The two sequences come first, each numbered from 1 along its chain.
Target, a methyltransferase from an Acidimicrobiaceae bacterium (possibly one domain of it): MLQTPNSGWIDDQFLDPPEQYWRIGPYLVEDETIEEVEKDVFIPFIHRPLSRYVNTLAANGLLVQRMEEPAPPAGFLARAEEYAAASTIPRLLYLRTVKV
Starting binder, a nanobody of 124 residues, numbered sequentially and not by an antibody scheme: QVQLVESGGGLVQAGGSLRLSCAASRRLSGNYVVAWFRQAPGKEREFVAKIQMGGGYTTYGDSVKGRFTISRDNAEYLVYLQMDSLKPEDTAVYYCAARFNNGPGYRADDFNYWGQGTQVTVSS

Predicted complex (target, then binder):
Amino acid sequence: MLQTPNSGWIDDQFLDPPEQYWRIGPYLVEDETIEEVEKDVFIPFIHRPLSRYVNTLAANGLLVQRMEEPAPPAGFLARAEEYAAASTIPRLLYLRTVKV
Amino acid sequence: QVQLVESGGGLVQAGGSLRLSCAASRRLSGNYVVAWFRQAPGKEREFVAKIQMGGGYTTYGDSVKGRFTISRDNAEYLVYLQMDSLKPEDTAVYYCAARFNNGPGYRADDFNYWGQGTQVTVSS
């Protein structure tokens, strides 16, 4: 969802105090890439705006009942201290739908 | 798939300068982080510098801050490491590495694309 063309983690050392944040990039631009995220692990990265998912589901009779935006998994955050800042940036989207 | 090839290593006198280049087999979009690491004999790989291709933000290791400059070519196929005021302790094999910018990590284990390395030797 927030993985868009030109998105990414920014360590902005020009600010005082320095800040870390997620650059969203061109969120409205749809995109598809295949990236190697670990050695020999290839994942398709497919970006669509959130409205595209919700409206497509609704057009097929699936209304969103609940939405969750969990923090990154504990295993990812535990890799090093510098990953602690990522705990406040949602990377996952969970949708529960009901058929109508 | 990205292939990385380093060049520009060599022998230089202390106080001298070198410029390393890292050539990518395809354009590295703004979603990538490119970094330089180095490894001296008997030591673990050490983070040197990184550039976040989106926006060109840079970060430096404490031992090289103020002496080394990482930059990128406008076409986004090349990343450079300008090394000034070189010291004998800068002697190492220098590696170019890249990863998808999906987190703040800068440890070697966070990078999945690596070059073969280029030797830099700084004589006293």

The target site is built mainly from strands (Gly8 to Asp12, Gln20 to Arg23, Glu35 to Glu38), with a helix that includes Glu82 and Tyr83 and a loop running from Gln3 to Ser7. It mixes acidic residues with aromatic and greasy ones. The starting nanobody meets it with all three CDRs. In CDR1, Asn31 hydrogen-bonds the loop. In CDR2, Lys50 pairs with Asp11, while Gln52 and Tyr57 lie against Ile10. In CDR3, Phe100 and Asn101 cover Gln3, Gly8, Trp9 and Phe45.

Every structure and every outcome below is a model's prediction, and none has been measured. Each step tests one or more mutations on the incumbent, the best design so far.

Is the p.Tyr57Trp variant a weaker or stronger partner for the target?
Result: Stronger, it appears from the prediction, and Trp57 joins the incumbent. In CDR2, Tyr57 packs against target Ile10 and Asp12. Trp57 keeps both contacts, adds packing on Arg23 and hydrogen-bonds Asp12. The larger aromatic side chain, which still carries a polar N-H, probably suits this mix of greasy and charged neighbours.

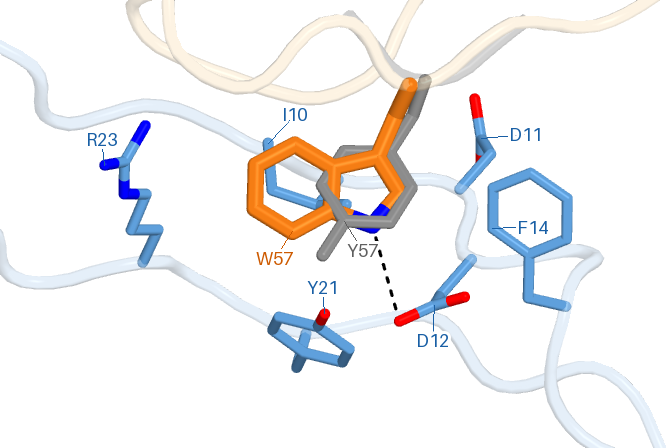
Close-up of p.Tyr57Trp, with the old side chain in gray, the new one in orange and target residues, including Ile10, Asp12 and Arg23, in blue. Each close-up shows one of several predicted models, with close polar atoms joined by dashes; the description keeps to bonds found in a majority of the models.

What does p.Gly30Leu do to the binding of the binder?
Result: It is predicted to impair binding severely, so Gly30 stays. This CDR1 glycine makes only slight contact with target Asn6, whereas Leu30 packs against it. Meanwhile Asn31 loses its own packing on Asn6, and Trp57 loses Asp12 and Arg23 as partners, though Asn31 and Gln52 each gain a hydrogen bond to the target's backbone. These shifts don't account for so large a drop.

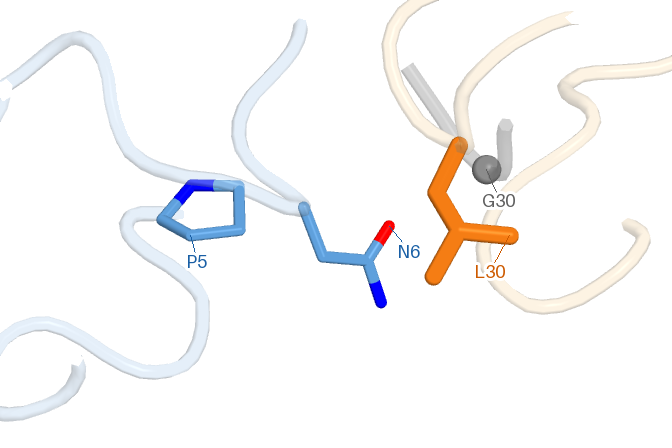
Close-up of p.Gly30Leu beside target residues Pro5 and Asn6.

Is complex formation with the target favoured or disfavoured by p.Asn101Leu?
Result: Strongly disfavoured, according to the prediction, and the incumbent is kept. In CDR3, Asn101 packs on target Gly8 and Trp9, its side chain hydrogen-bonds the backbone of Trp9, and its own backbone bonds to Gln3. The model can't place the leucine variant reliably, so no new contacts can be read. Leucine's side chain cannot hydrogen-bond, which may be part of the cost.

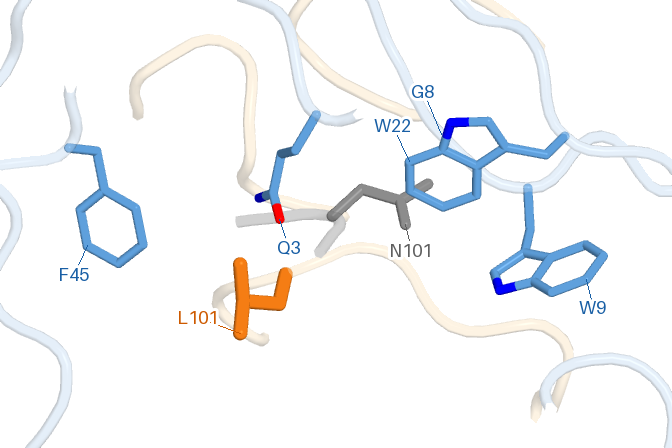
Close-up of p.Asn101Leu with target residues Gln3, Gly8, Trp9, Trp22 and Phe45.

What is the expected affinity change for the p.Asn31Trp + p.Gly55Gln + p.Pro104Leu variant?
Result: A large decrease, and none of the three mutations is retained. Asn31 (CDR1) hydrogen-bonds Ser7 and the backbone of Thr4, Asn6 and Ser7 on the target. Gly55 (CDR2) makes little contact with Arg23, and Pro104 (CDR3) packs on Trp9, Tyr83 and Ala86. The variant's placement is unreliable. Tryptophan is much bulkier than asparagine and may crowd the loop, but the three mutations can't be told apart.

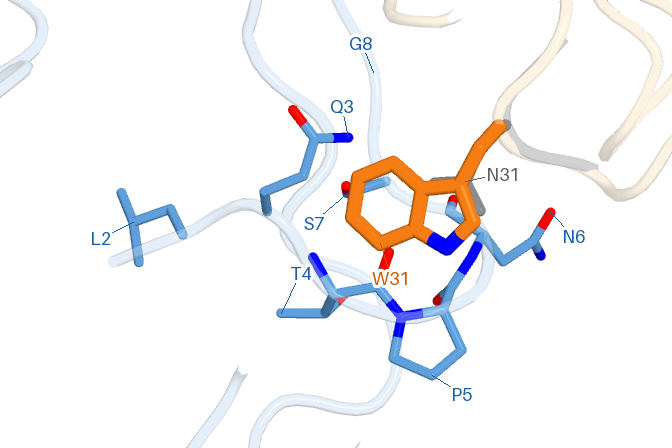
Close-up of p.Asn31Trp, laid onto the earlier design's pose, near target residues Thr4, Pro5, Asn6 and Ser7.

Imagine a version of this binder that differs from the incumbent only by p.Lys50Asn. How would its affinity for the target compare?
Result: Lower than the incumbent's, by prediction, so Lys50 remains. Positively charged Lys50, in CDR2, forms a salt bridge with target Asp11 and packs on it. Asn50 holds no steady contact with the target. Trp57 also loses its hydrogen bond to Asp12, while Gln52 gains one to the backbone of Trp9. The likeliest reason is that neutral asparagine can't replace the charge pairing.

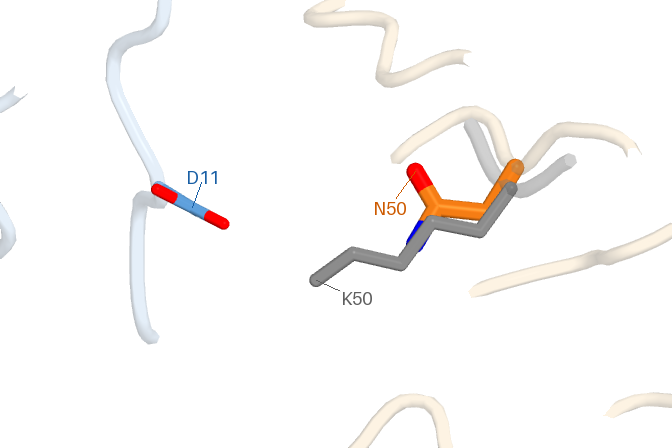
Close-up of p.Lys50Asn facing target residue Asp11.

Does the p.Gln52Lys + p.Asn101His + p.Asn112His variant enhance binding of the binder to the target?
Result: No, it is predicted to reduce binding heavily, and the incumbent stands. Gln52 (CDR2) packs on target Ile10. In CDR3, Asn101 holds Gln3, Gly8 and Trp9, and the side chain of Asn112 hydrogen-bonds the backbone of Glu36. With the variant's pose uncertain, the new side chains have no contacts worth reading, and the blame can't be divided among them.

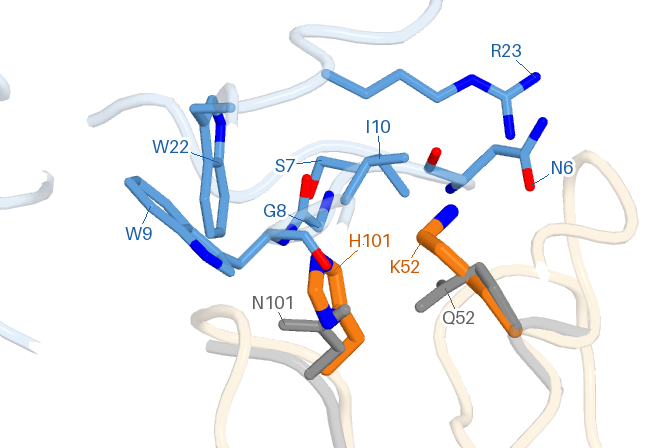
Close-up of p.Gln52Lys and p.Asn101His, laid onto the earlier design's pose, with target residues including Gly8, Trp9 and Ile10.

Is the p.Thr59Asn variant a weaker or stronger partner for the target?
Result: Weaker, it appears from the prediction, so Thr59 is kept. This CDR2 threonine packs on target Gln13, while Asn59 instead hydrogen-bonds the backbone of Asp11. Elsewhere, Trp57 loses its hydrogen bond to Asp12 and its packing on Arg23, and the backbone of Asn101 lets go of Gln3. One new polar contact probably doesn't repay those losses.

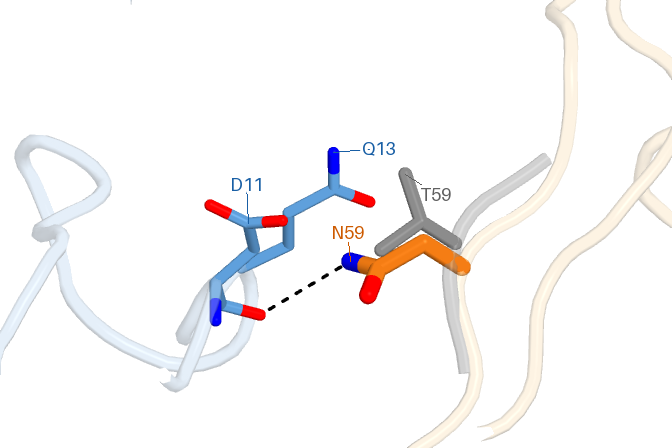
Close-up of p.Thr59Asn with target residues Asp11 and Gln13.

What does p.Tyr32Ser + p.Pro104His + p.Gly105Asn do to the binding of the binder?
Result: It is predicted to impair binding badly, and nothing is carried forward. Tyr32 (CDR1) packs on target Glu35 and hydrogen-bonds it. In CDR3, Pro104 packs on Trp9, Tyr83 and Ala86, while Gly105 only grazes Tyr83. The model gives no dependable placement for the variant. Serine is too small to replace tyrosine's aromatic surface, which may contribute, but the three changes remain entangled.

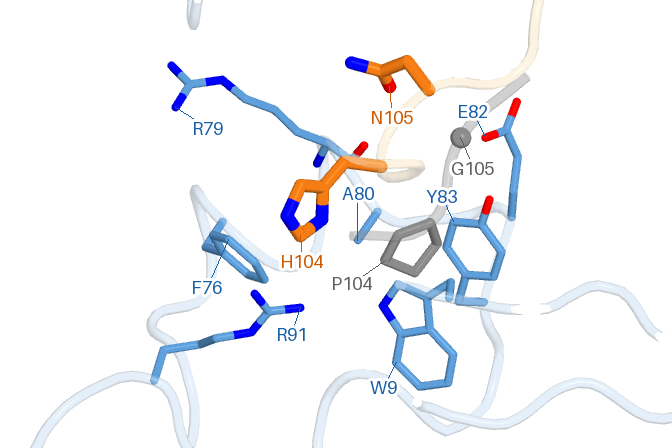
Close-up of p.Pro104His and p.Gly105Asn near target residues Trp9, Glu82 and Tyr83.

Is complex formation with the target favoured or disfavoured by p.Asn31Asp + p.Gln52Gly + p.Phe100Arg?
Result: Strongly disfavoured in the prediction, and the incumbent is unchanged. Asn31 hydrogen-bonds the target's Thr4 to Ser7 loop, Gln52 packs on Ile10, and Phe100, in CDR3, packs on Gln3, Glu35 and Phe45. No trustworthy pose emerges for the variant. Swapping greasy Phe100 for a charged arginine beside Phe45 looks unfavourable, though its share of the drop is unknown.

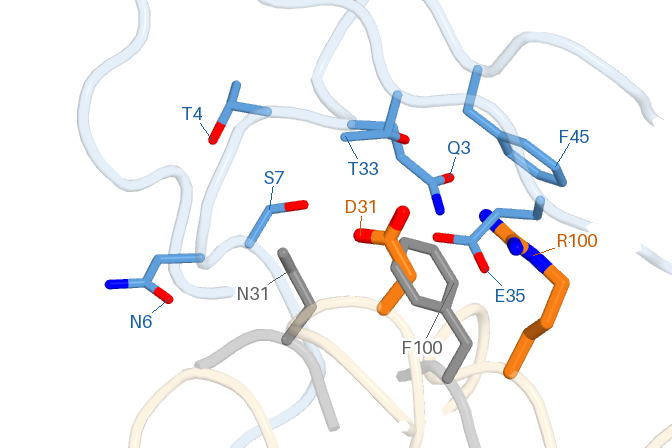
Close-up of p.Asn31Asp and p.Phe100Arg with target residues including Asn6, Ser7, Glu35 and Phe45.

What is the expected affinity change for the p.Gly105Leu variant?
Result: A decrease, so Gly105 stays. Gly105 lies in CDR3 with only slight contact to target Tyr83, and Leu105 finds no steady partner. Around it, Gln52 leaves Ile10 for the backbone of Ser7, and Trp57 loses both its hydrogen bond to Asp12 and its packing there. New contacts from Thr59 to Asp11 and from Arg99 to the backbone of Val37 don't compensate. The bulk of leucine may be what disturbs the neighbours.

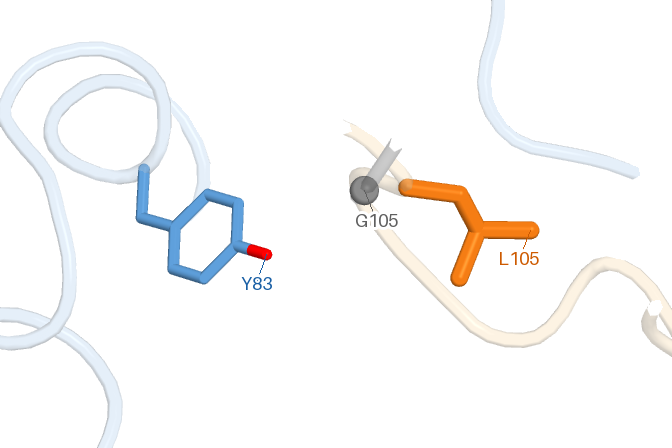
Close-up of p.Gly105Leu beside target residue Tyr83.

Imagine a version of this binder that differs from the incumbent only by p.Tyr32Trp + p.Trp57Tyr + p.Asn112Ser. How would its affinity for the target compare?
Result: Far lower, by prediction, and the incumbent is retained. Tyr32 packs on and hydrogen-bonds target Glu35, Trp57 contacts Ile10, Asp12 and Arg23, and Asn112 hydrogen-bonds the backbone of Glu36. The variant can't be placed with confidence. Returning position 57 to the smaller tyrosine undoes an earlier gain, which may explain part of the fall but can't be separated from the rest.

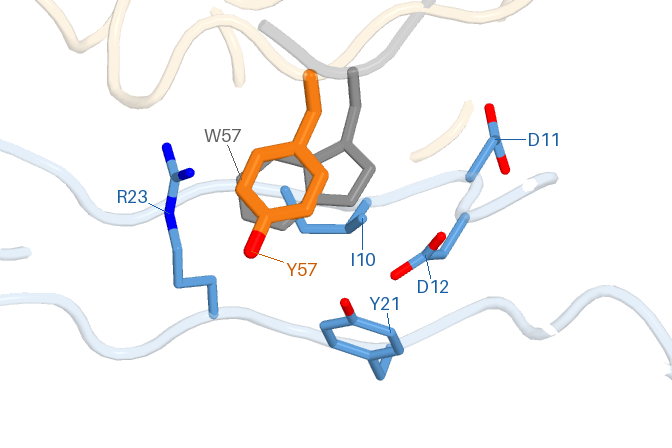
Close-up of p.Trp57Tyr with target residues Ile10, Asp11, Asp12, Tyr21 and Arg23.

Does the p.Gly30Tyr variant enhance binding of the binder to the target?
Result: No, it is predicted to reduce binding greatly, and Gly30 remains. Glycine makes slight contact with target Asn6, and the tyrosine variant has no reliable pose to compare. A large aromatic side chain may simply be too big for this spot beside the loop.

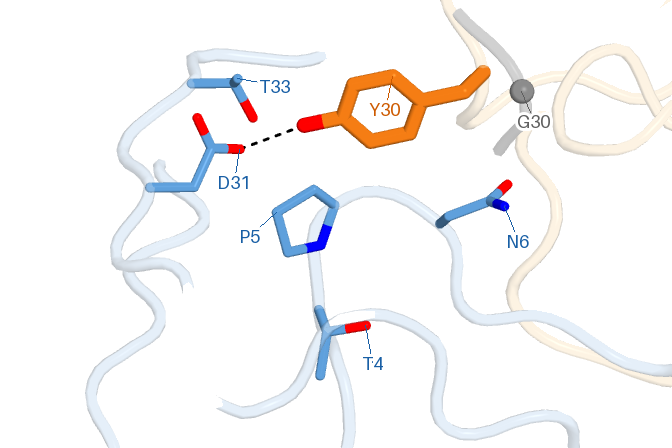
Close-up of p.Gly30Tyr with target residues Thr4, Pro5, Asn6, Asp31 and Thr33.

Is the p.Gly103Arg variant a weaker or stronger partner for the target?
Result: Stronger, it appears from the prediction, and Arg103 enters the incumbent. Gly103, in CDR3, only skims target Trp9, Trp22 and Arg91. Arg103 forms a salt bridge with Glu38, hydrogen-bonds Tyr83 and the backbone of Val37, and packs on Phe76 and Tyr83. It also sits near Arg79, which has the same charge. Asn31, Gln52 and Trp57 each lose a contact, but the pairing with acidic Glu38 probably outweighs this.

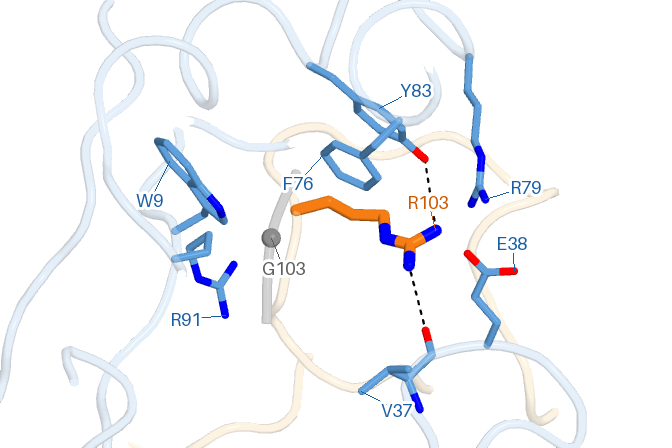
Close-up of p.Gly103Arg with target residues Val37, Glu38, Phe76, Arg79 and Tyr83.

What does p.Tyr106Asp do to the binding of the binder?
Result: It is predicted to leave binding about unchanged, so the incumbent keeps Tyr106. Neither the tyrosine nor the aspartate at this CDR3 position holds a steady contact with the target. The only recorded shift is that Pro104 no longer packs on Gln20. A side chain without a firm partner probably has little to lose.

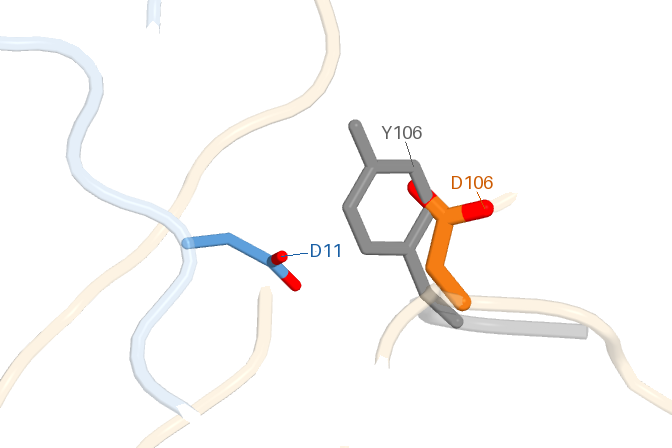
Close-up of p.Tyr106Asp with target residue Asp11.

Is complex formation with the target favoured or disfavoured by p.Asn102Gln?
Result: Neither; the prediction shows formation about unaffected, and Asn102 is kept. The side chain of Asn102, in CDR3, hydrogen-bonds the backbone of target Val37. The longer Gln102 hydrogen-bonds Gln3 and Arg91 instead and packs on Phe45. In exchange, Phe100 and Arg103 each lose a contact with Val37. Gains and losses seem to cancel.

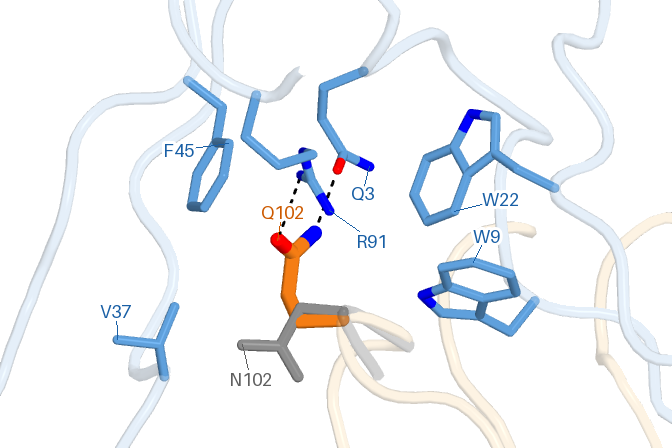
Close-up of p.Asn102Gln with target residues Gln3, Val37, Phe45 and Arg91.

What is the expected affinity change for the p.Gly30Leu + p.Tyr32Trp + p.Asn112Ser variant?
Result: An increase, and all three mutations are carried forward. Leu30 packs on target Asn6. Trp32 keeps the hydrogen bond to Glu35 and now packs on Glu36 instead. Ser112 gives up the backbone of Glu36 but still hydrogen-bonds that of Lys39 and packs on Lys39. Ser29 gains a hydrogen bond to Glu35, while Arg103 loses one to the backbone of Val37. The added greasy and aromatic surface may help, though the credit belongs to the set.

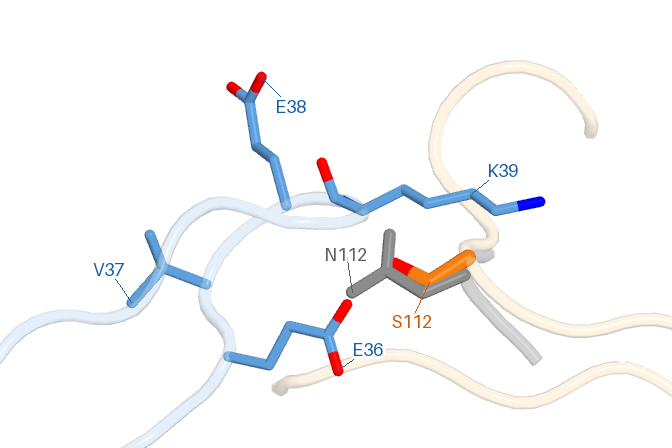
Close-up of p.Asn112Ser with target residues Glu36, Val37, Glu38 and Lys39.

Imagine a version of this binder that differs from the incumbent only by p.Asn31Thr + p.Trp57Val + p.Ser112Asp. How would its affinity for the target compare?
Result: Lower than the incumbent's, by prediction, and none of the changes is kept. Thr31 trades the backbone of Thr4 and Ser7 for a hydrogen bond to Glu35. Val57 retains only Ile10, losing Asp11, Asp12 and Phe14. Asp112 still reaches Lys39 and also packs on Glu38. Ser29, Leu30 and Trp32 each lose a contact. Valine's smaller, non-aromatic side chain may account for some of the loss, but the mutations aren't separated.

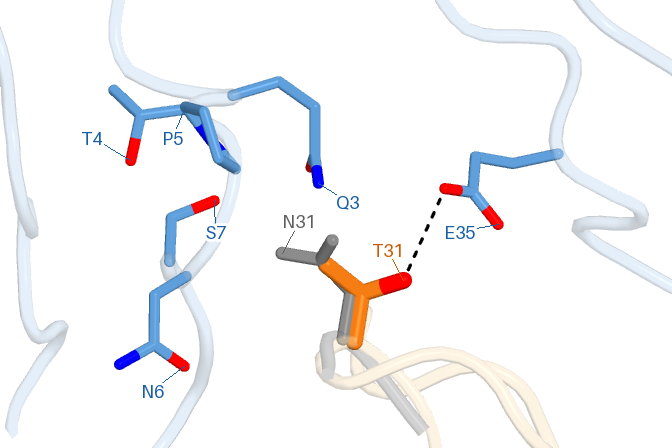
Close-up of p.Asn31Thr with target residues Thr4, Asn6, Ser7 and Glu35.

Does the p.Arg103Gly variant enhance binding of the binder to the target?
Result: No, it is predicted to reduce binding sharply, so Arg103 stays. Arg103 pairs with target Glu38, hydrogen-bonds Tyr83 and packs on Phe76 and Tyr83. Gly103 makes only faint contact with Trp9 and Tyr83. Contacts from Trp57 to Phe14, from Gly105 to Asp11 and from Arg107 to Tyr83 disappear too. Glycine has no side chain to supply the lost charge, the probable main cause.

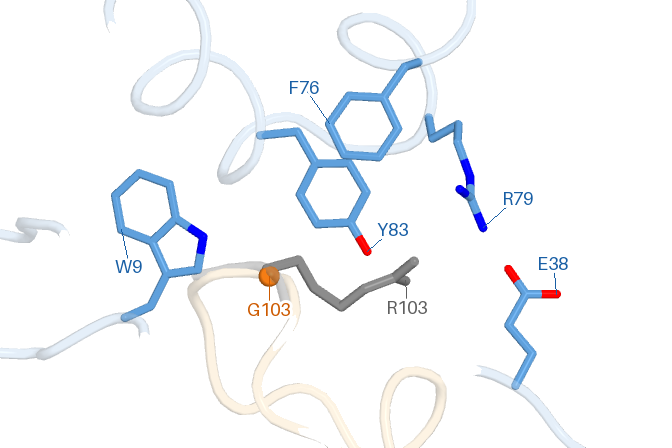
Close-up of p.Arg103Gly with target residues Trp9, Glu38, Phe76, Arg79 and Tyr83.

Is the p.Leu30Gly + p.Trp57Tyr + p.Phe100Tyr variant a weaker or stronger partner for the target?
Result: Weaker, it appears from the prediction, and the incumbent holds. Gly30 nearly loses touch with target Asn6, and Tyr57 keeps Ile10 but not Asp11, Asp12 or Phe14. Tyr100 retains much of Phe100's packing and hydrogen-bonds Gln3. Ser29, Asn31 and Trp32 each lose a hydrogen bond. The reduced surface at positions 30 and 57 may matter, but no single change can be blamed.

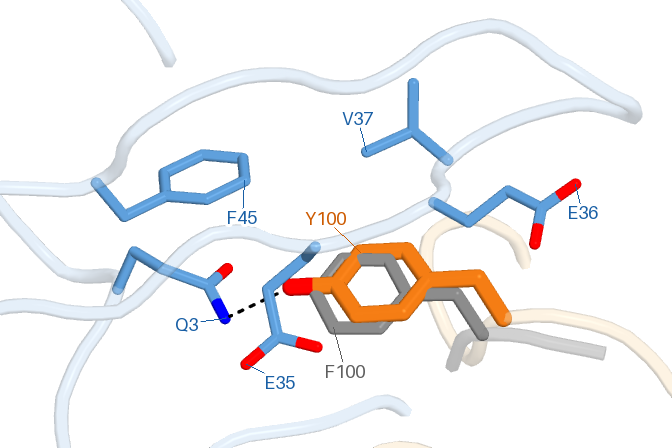
Close-up of p.Phe100Tyr with target residues Gln3, Glu35, Glu36, Val37 and Phe45.

The best design overall carries p.Gly30Leu + p.Tyr32Trp + p.Tyr57Trp + p.Gly103Arg + p.Asn112Ser, and is predicted to bind far better than the start: QVQLVESGGGLVQAGGSLRLSCAASRRLSLNWVVAWFRQAPGKEREFVAKIQMGGGWTTYGDSVKGRFTISRDNAEYLVYLQMDSLKPEDTAVYYCAARFNNRPGYRADDFSYWGQGTQVTVSS

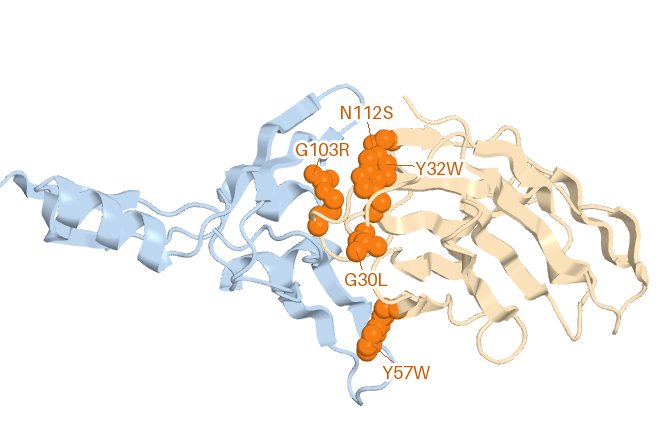
The whole final complex, with the target in pale blue, the binder in pale orange and the side chains that differ from the start as orange spheres.

What does this target want from a binder? The predictions favor positive charge where the site is acidic. Arg103 facing Glu38 has the clearest support, since adding it helps and removing it hurts, each time as a lone change. Lys50 facing Asp11 is also worth keeping, because neutral asparagine is predicted to be worse.

Position 57 favors a large aromatic side chain that can also hydrogen-bond. Tryptophan beats tyrosine when tested alone, and the sets that replace it with tyrosine or valine all fare worse. Position 101 favors asparagine, which combines packing on Trp9 with a hydrogen bond to its backbone; leucine alone is strongly disfavoured. Thr59 is preferred to asparagine, and Gly105 to leucine, so bulk at 105 is best avoided.

Other lessons are less certain. Asn31, Gln52, Phe100 and Pro104 make useful contacts, and every set that changes them does worse, but none was changed alone. Position 30 depends on its surroundings: leucine alone hurts an earlier design, yet belongs to a set that helps once Arg103 is present. Trp32 and Ser112 likewise appear in one failing set and one successful set, so they are best treated as partners within a combination. Positions 102 and 106 tolerate the single changes tried, which makes them reasonable places to vary for other purposes.